# Editing a nanobody against a DUF1905 protein

The target is a DUF1905 domain-containing protein from *Cryobacterium zongtaii*.

Target sequence: MGPTFTFTTALWNTESMNAWVFVSLPADQSDEIRELTDGLRVGFGSQRVRVAINDSRWATSIFPESATGRFVLPVKKAIRQAEKIDVGDTATVTVELVL

Starting nanobody, numbered sequentially: QVQLVESGGGLVQPGRSLRLSCAASGYTISDSLMAWYRQAPGKQRELVASILDSDDTYYADSVKGRFTISRDNGKNTVYLQMNSLKPEDTAVYYCNVFLTDYWGQGTQVTVSS

Predicted structure:
Amino acid sequence: MGPTFTFTTALWNTESMNAWVFVSLPADQSDEIRELTDGLRVGFGSQRVRVAINDSRWATSIFPESATGRFVLPVKKAIRQAEKIDVGDTATVTVELVL
Amino acid sequence: QVQLVESGGGLVQPGRSLRLSCAASGYTISDSLMAWYRQAPGKQRELVASILDSDDTYYADSVKGRFTISRDNGKNTVYLQMNSLKPEDTAVYYCNVFLTDYWGQGTQVTVSS
């Protein structure tokens, strides 16, 4: 079981009325993840994770956001529909690193 | 250093097709979130399409059904297949590593009768 992080934050979307919706990991947790995974991340610095929101569990990647230094996590439409959350709503998210 | 180079733009008549390419160097794009944006003169840059490392895709409503984003990790390249082009698709098209400052210099697409 890899390192696990829990946070509560609002869902947000990208600038131009698109379908992709994200949550941002807190800066301190993002720094810790970056430190734990130094040298292990692929591409432009993504990190594979297992995610939990309420009853939903899925695997995805978190991606670095240059402007903030935080990781962001995409929240698929199917998850948003199952959990009845969308842009502007707050969710408690648990992220487990897959090392 | 990371470089993104777009190609494949040009002048075409309405109803025709173009395929844009974005070749990346300096890093591999596998497991990256890649995007195509466009900017017409006097307008704000807008997200056209994006592709996750899982190959899940997003398309702006204005291009859905006509454009297809894809990638070839072996060639470290992302593509935008643009079918049924319309004059309103006229813009400079940019490749971007989503949510980063890594941008290409753009390729011009002009759709004109």

Every structure and outcome here comes from computational prediction, not from an assay.

## Step 1: L99F

In the binder's CDR3, L99 touches target W12, F22 and E65 and shares a backbone hydrogen bond with S66. What does phenylalanine do here?

Prediction: Little changes, so the starting nanobody remains the working design. F99 trades target E65 and S66 for M17 and V72, so new packing may offset the lost bond.

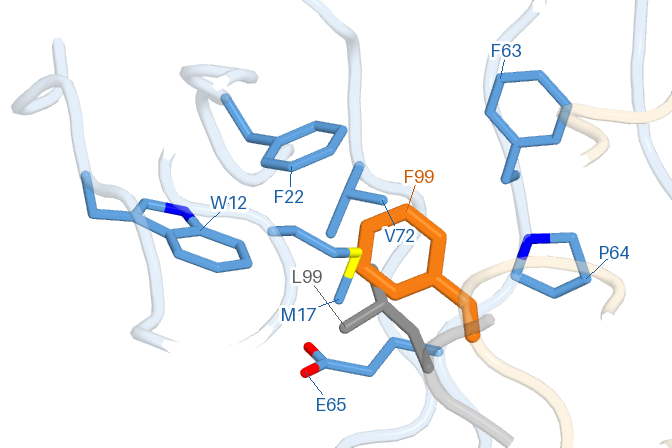
L99F near target W12, M17, F22 and V72, with the old side chain gray, the new one orange and target residues blue. These views use one predicted model apiece and draw its polar contacts as dashes; some don't hold up in repeat predictions, and the text doesn't count them.

## Step 2: Y58H and V97I

Binder Y58 rests on target A19 and W20 and hydrogen-bonds to M17's backbone, while binder V97 touches target F44. How do these replacements fare?

Prediction: The pair ties with the working design and is dropped. Both keep their packing. H58 lacks the hydrogen bond, perhaps balanced by a new salt bridge from binder D53 to target R48.

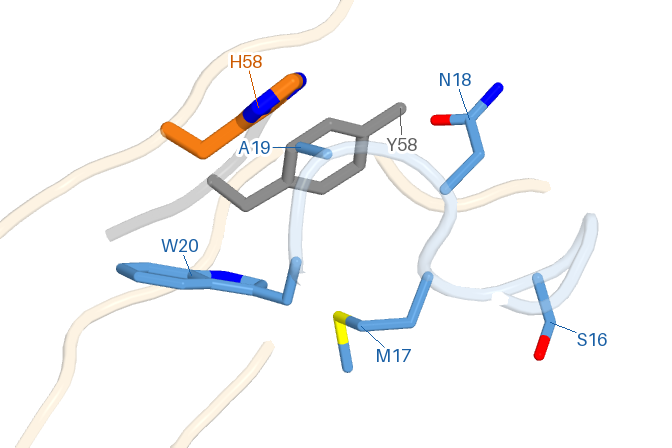
Y58H beside target M17, A19 and W20.

## Step 3: S32D and L33F

In CDR1, binder S32 touches target F44 and hydrogen-bonds to its backbone, while binder L33 meets target F22 and F63. What follows from adding a charge and a ring?

Prediction: The pair comes out ahead and is kept. D32 only grazes the target, but F33 adds target W20 and P74. Fuller aromatic packing is a plausible cause, though neither edit is tested alone.

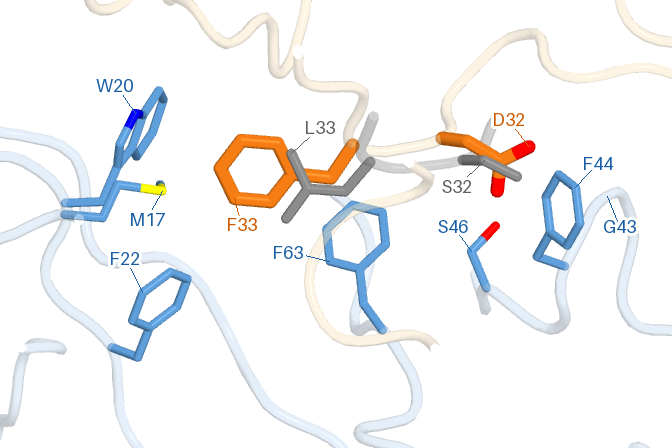
S32D and L33F among target W20, F22, F44 and F63.

## Step 4: F33A and L52I

Binder F33 contacts target W20, F22, F63 and P74; binder L52 contacts target W20, F63, P74 and K76. What if one shrinks and the other branches differently?

Prediction: This variant underperforms in silico and is discarded. A33 retains only target W20, and I52 only W20 and P74. Thinner hydrophobic packing probably contributes, through either edit or both.

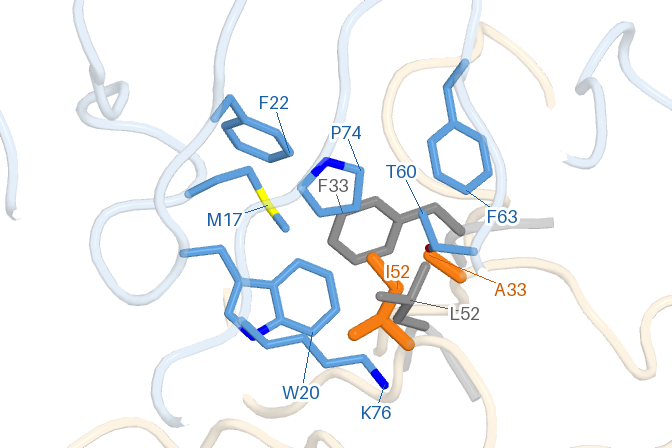
F33A and L52I facing target W20, F22, F63 and P74.

## Step 5: S50F

In CDR2, binder S50 hydrogen-bonds to target W20. How does an aromatic ring compare with the hydroxyl?

Prediction: The effect is strongly negative, so S50 stays. No reliable bound arrangement emerges. Phenylalanine cannot make serine's hydrogen bond and may be too bulky.

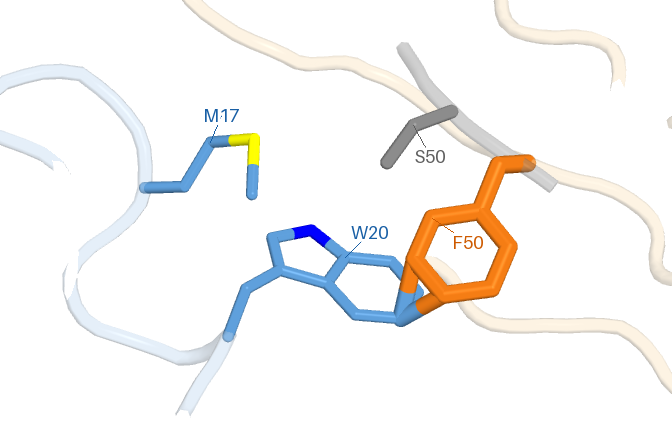
S50F near target M17 and W20.

## Step 6: T100D

Binder T100 lightly brushes target P64 and S66. What does a negative charge do there?

Prediction: It comes out behind and is dropped. D100 touches target F44, and binder L99 loses its bond to target S66. Step 1 tolerates that loss, so placing a carboxylate against a nonpolar ring may matter more.

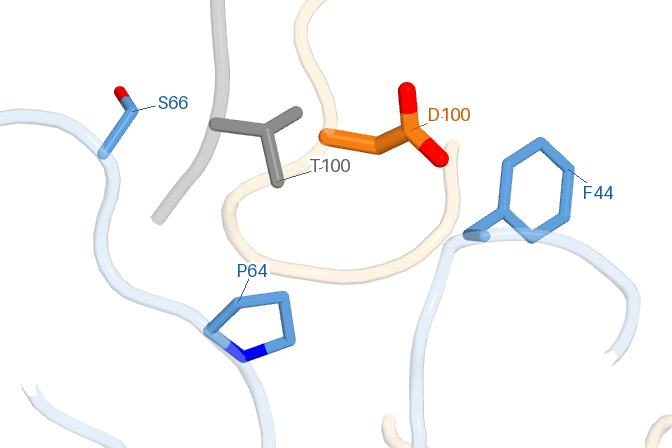
T100D with target F44, P64 and S66.

## Step 7: Y58K

Binder Y58 now lies against target A19 and W20, its bond to M17 gone since step 3. How does lysine fare?

Prediction: Y58K outperforms the working design in silico and carries forward. K58 keeps both contacts and adds target N18. Its flexible hydrocarbon stem and charged tip may suit this partly polar loop.

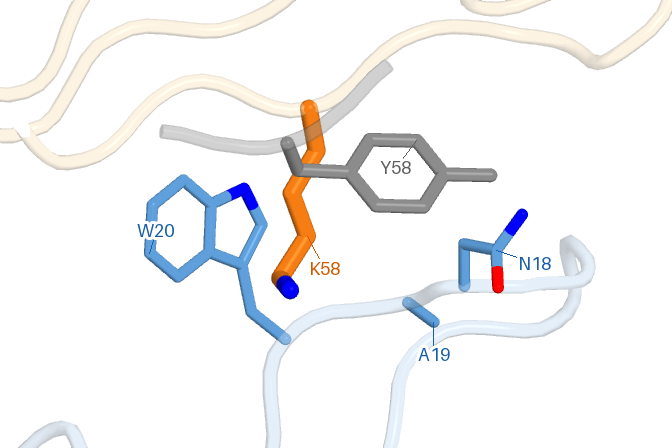
Y58K alongside target N18, A19 and W20.

## Step 8: D53P

Binder D53 forms a salt bridge with target K76. What happens when proline replaces it?

Prediction: The effect is positive, and P53 joins the working design. It gives up the bridge to sit against target F63, while binder D31 gains a backbone hydrogen bond to target S46. Nonpolar packing and a stiffer CDR2 may outweigh the lost charge pair.

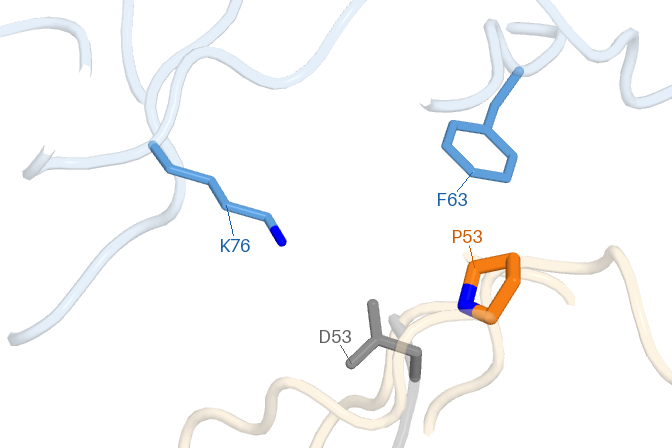
D53P near target F63 and K76.

## Step 9: T100P

Binder T100 now rests against target P64. What does proline do in this loop?

Prediction: The variant falls far behind, with no dependable docking, and is discarded. Proline removes a backbone NH and restricts the chain, which may distort CDR3.

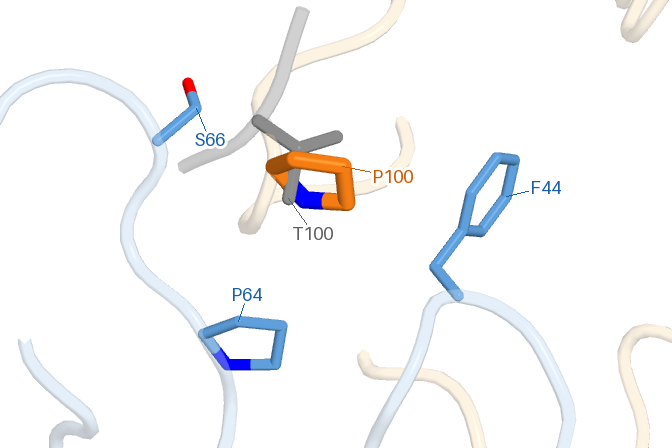
T100P beside target F44, P64 and S66.

## Step 10: L52I and S54G

Binder L52 touches target W20 and F63, and binder S54 skims target K76. What comes of changing both?

Prediction: The pair underperforms in silico and is left out. I52 adds target P74, while G54 has no consistent contact. These contacts do not explain the decline, though glycine might loosen the loop.

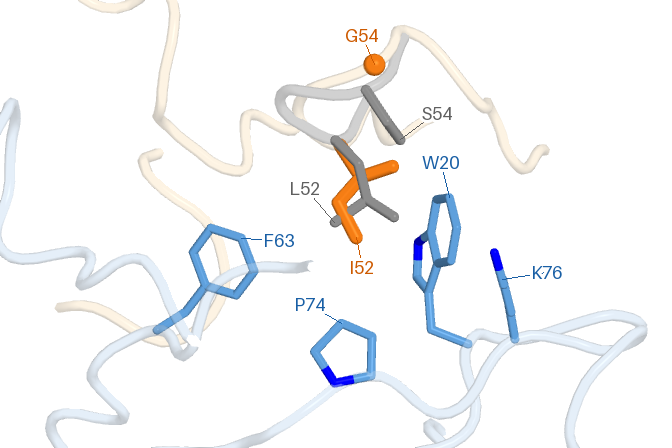
L52I and S54G with target W20, F63, P74 and K76.

## Step 11: T28Q

Binder T28 makes glancing contact with target V42 and G43. Does a longer polar side chain matter?

Prediction: The effect is neutral, and T28 stays. Q28 merely brushes target G43, so its extra reach apparently finds no partner.

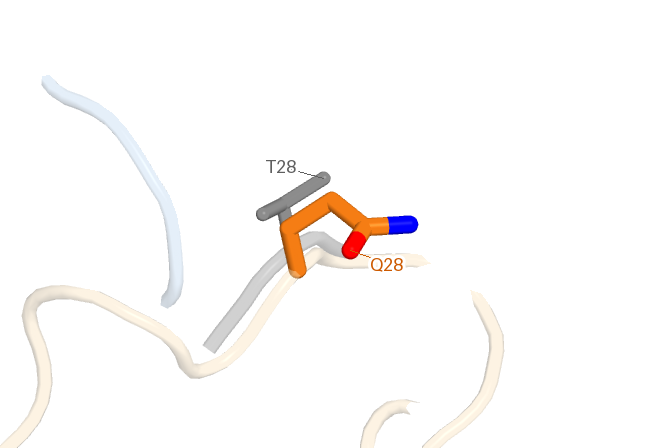
T28Q, with no target residue near enough to draw.

## Step 12: Y59T

Binder Y59 just reaches target M17 and N18. What does removing its ring do?

Prediction: The designs come out about level, so Y59 remains. T59 has no lasting target contact, suggesting a peripheral position.

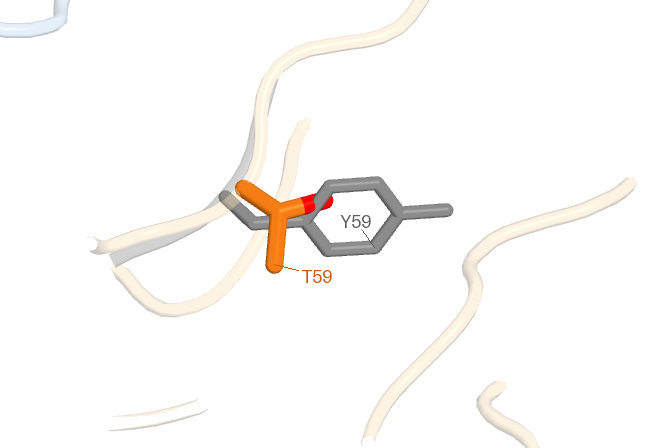
Y59T, with no target residue within drawing range.

## Step 13: Y27N

Binder Y27 lies on target G43 and F44. How does a small amide compare?

Prediction: It performs about equally in silico and is not adopted. N27 keeps both contacts and hydrogen-bonds to target G43's backbone, possibly compensating for the missing ring.

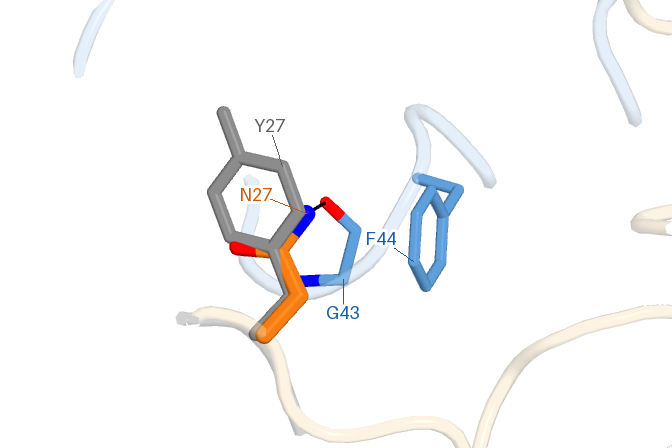
Y27N next to target G43 and F44.

## Step 14: L99I

Binder L99 contacts target F22 and E65 and pairs its backbone with S66. What does its isomer do?

Prediction: Isoleucine underperforms by a wide margin and is rejected. The binder cannot be placed with confidence. Since phenylalanine is tolerated, branching next to the backbone is a likelier problem than size.

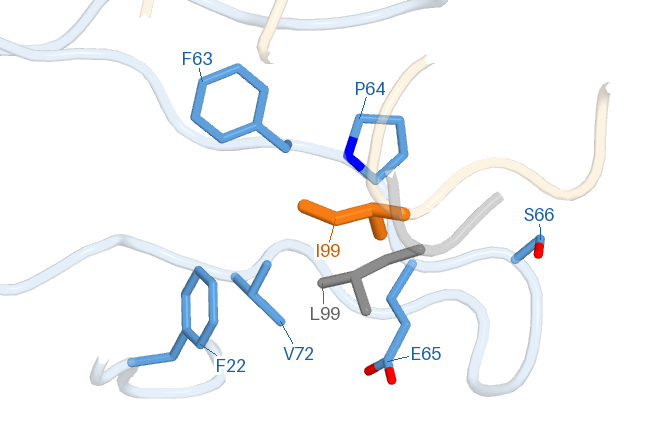
L99I among target F22, E65 and S66.

## Step 15: D32A and S54D

Binder D32 now touches target G43 and F44 and hydrogen-bonds to F44's backbone, while binder S54 grazes target K76. What if the negative charge moves from 32 to 54?

Prediction: The pair comes out ahead, and both edits are kept. A32 makes only faint contact, D54 forms a salt bridge with target K76, and binder T28 gains hydrogen bonds to target V42's backbone. Charge pairing, a resettled CDR1 or both could be responsible.

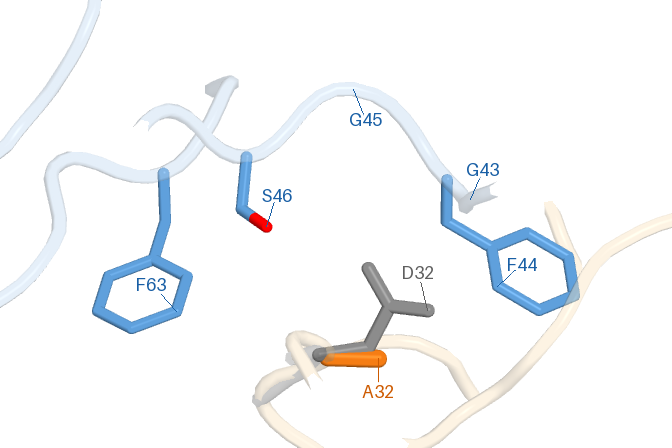
D32A near target G43, F44, S46 and F63.

## Step 16: T28I and V97E

Binder T28 hydrogen-bonds to target V42's backbone, and binder V97 sits against target F44. What if the first turns nonpolar and the second charged?

Prediction: The effect is large and negative, so neither is kept. I28 loses the bonds and only skims target G43, while E97 remains against target F44. Lost bonding and a partly buried charge are both plausible costs.

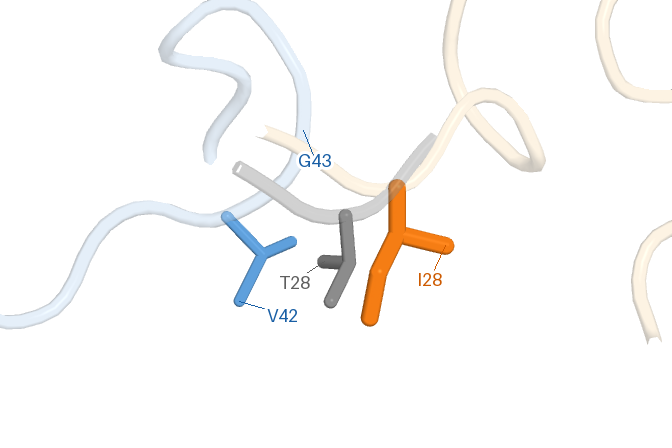
T28I beside target V42 and G43.

## Step 17: S50W and L99S

Binder S50 hydrogen-bonds to target W20; binder L99 meets target F22, E65 and S66. What happens when one grows and the other shrinks?

Prediction: The variant lands far behind and is dropped. W50 touches target W20 without the hydrogen bond. S99 bonds to target P64's backbone but leaves F22, and binder T28 loses its bonds to target V42. Crowding at 50 would fit step 5, though either edit could contribute.

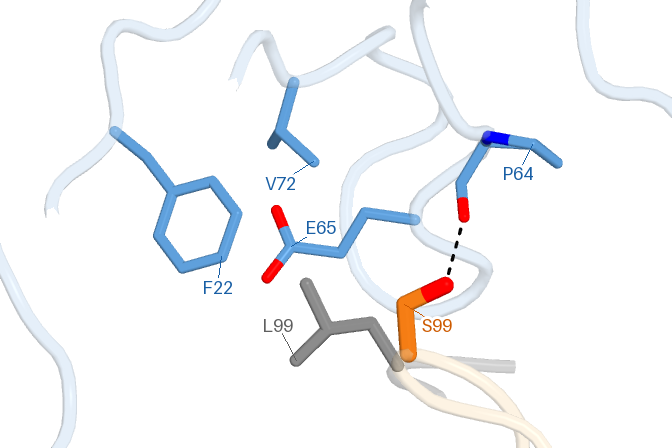
L99S with target F22, P64 and E65.

## S32A, L33F, D53P, S54D and Y58K together

The best design is the one from step 15. It comes out far ahead of the start in the prediction, with a confidently modelled interface.

Final sequence: QVQLVESGGGLVQPGRSLRLSCAASGYTISDAFMAWYRQAPGKQRELVASILPDDDTKYADSVKGRFTISRDNGKNTVYLQMNSLKPEDTAVYYCNVFLTDYWGQGTQVTVSS

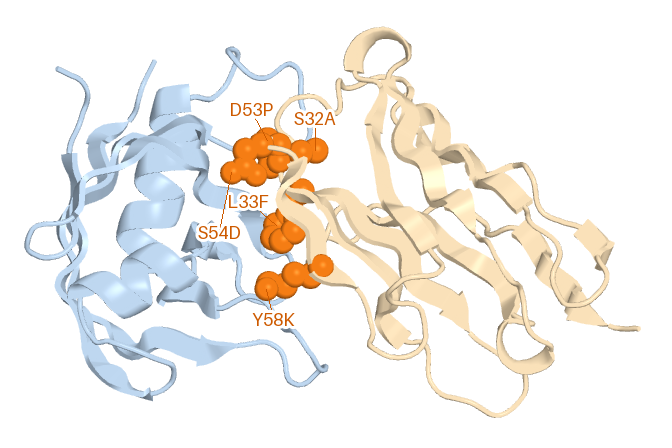
The final complex, with the target pale blue, the binder pale orange and side chains that differ from the start as orange spheres.

## What this target wants

The predictions favor nonpolar cover for the target's aromatic residues. An aromatic binder residue at 33, with L52 and P53, covers the patch formed by target W20, F22 and F63. Binder F98 and L99 also meet target F22, while binder V2, Y27, V97 and Y102 surround target F44.

Around that core, they favor a small hydrogen-bonding serine at binder 50 for target W20, threonine at 28 for target V42's backbone, acids at 54 and 56 for target K76, and lysine at 58 along target N18 to W20.

They disfavor bulky rings at binder 50, isoleucine at 99, and aspartate or proline at 100. F33A, L52I, S54G, T28I, V97E and L99S also warrant caution, although each comes out behind only as part of a pair.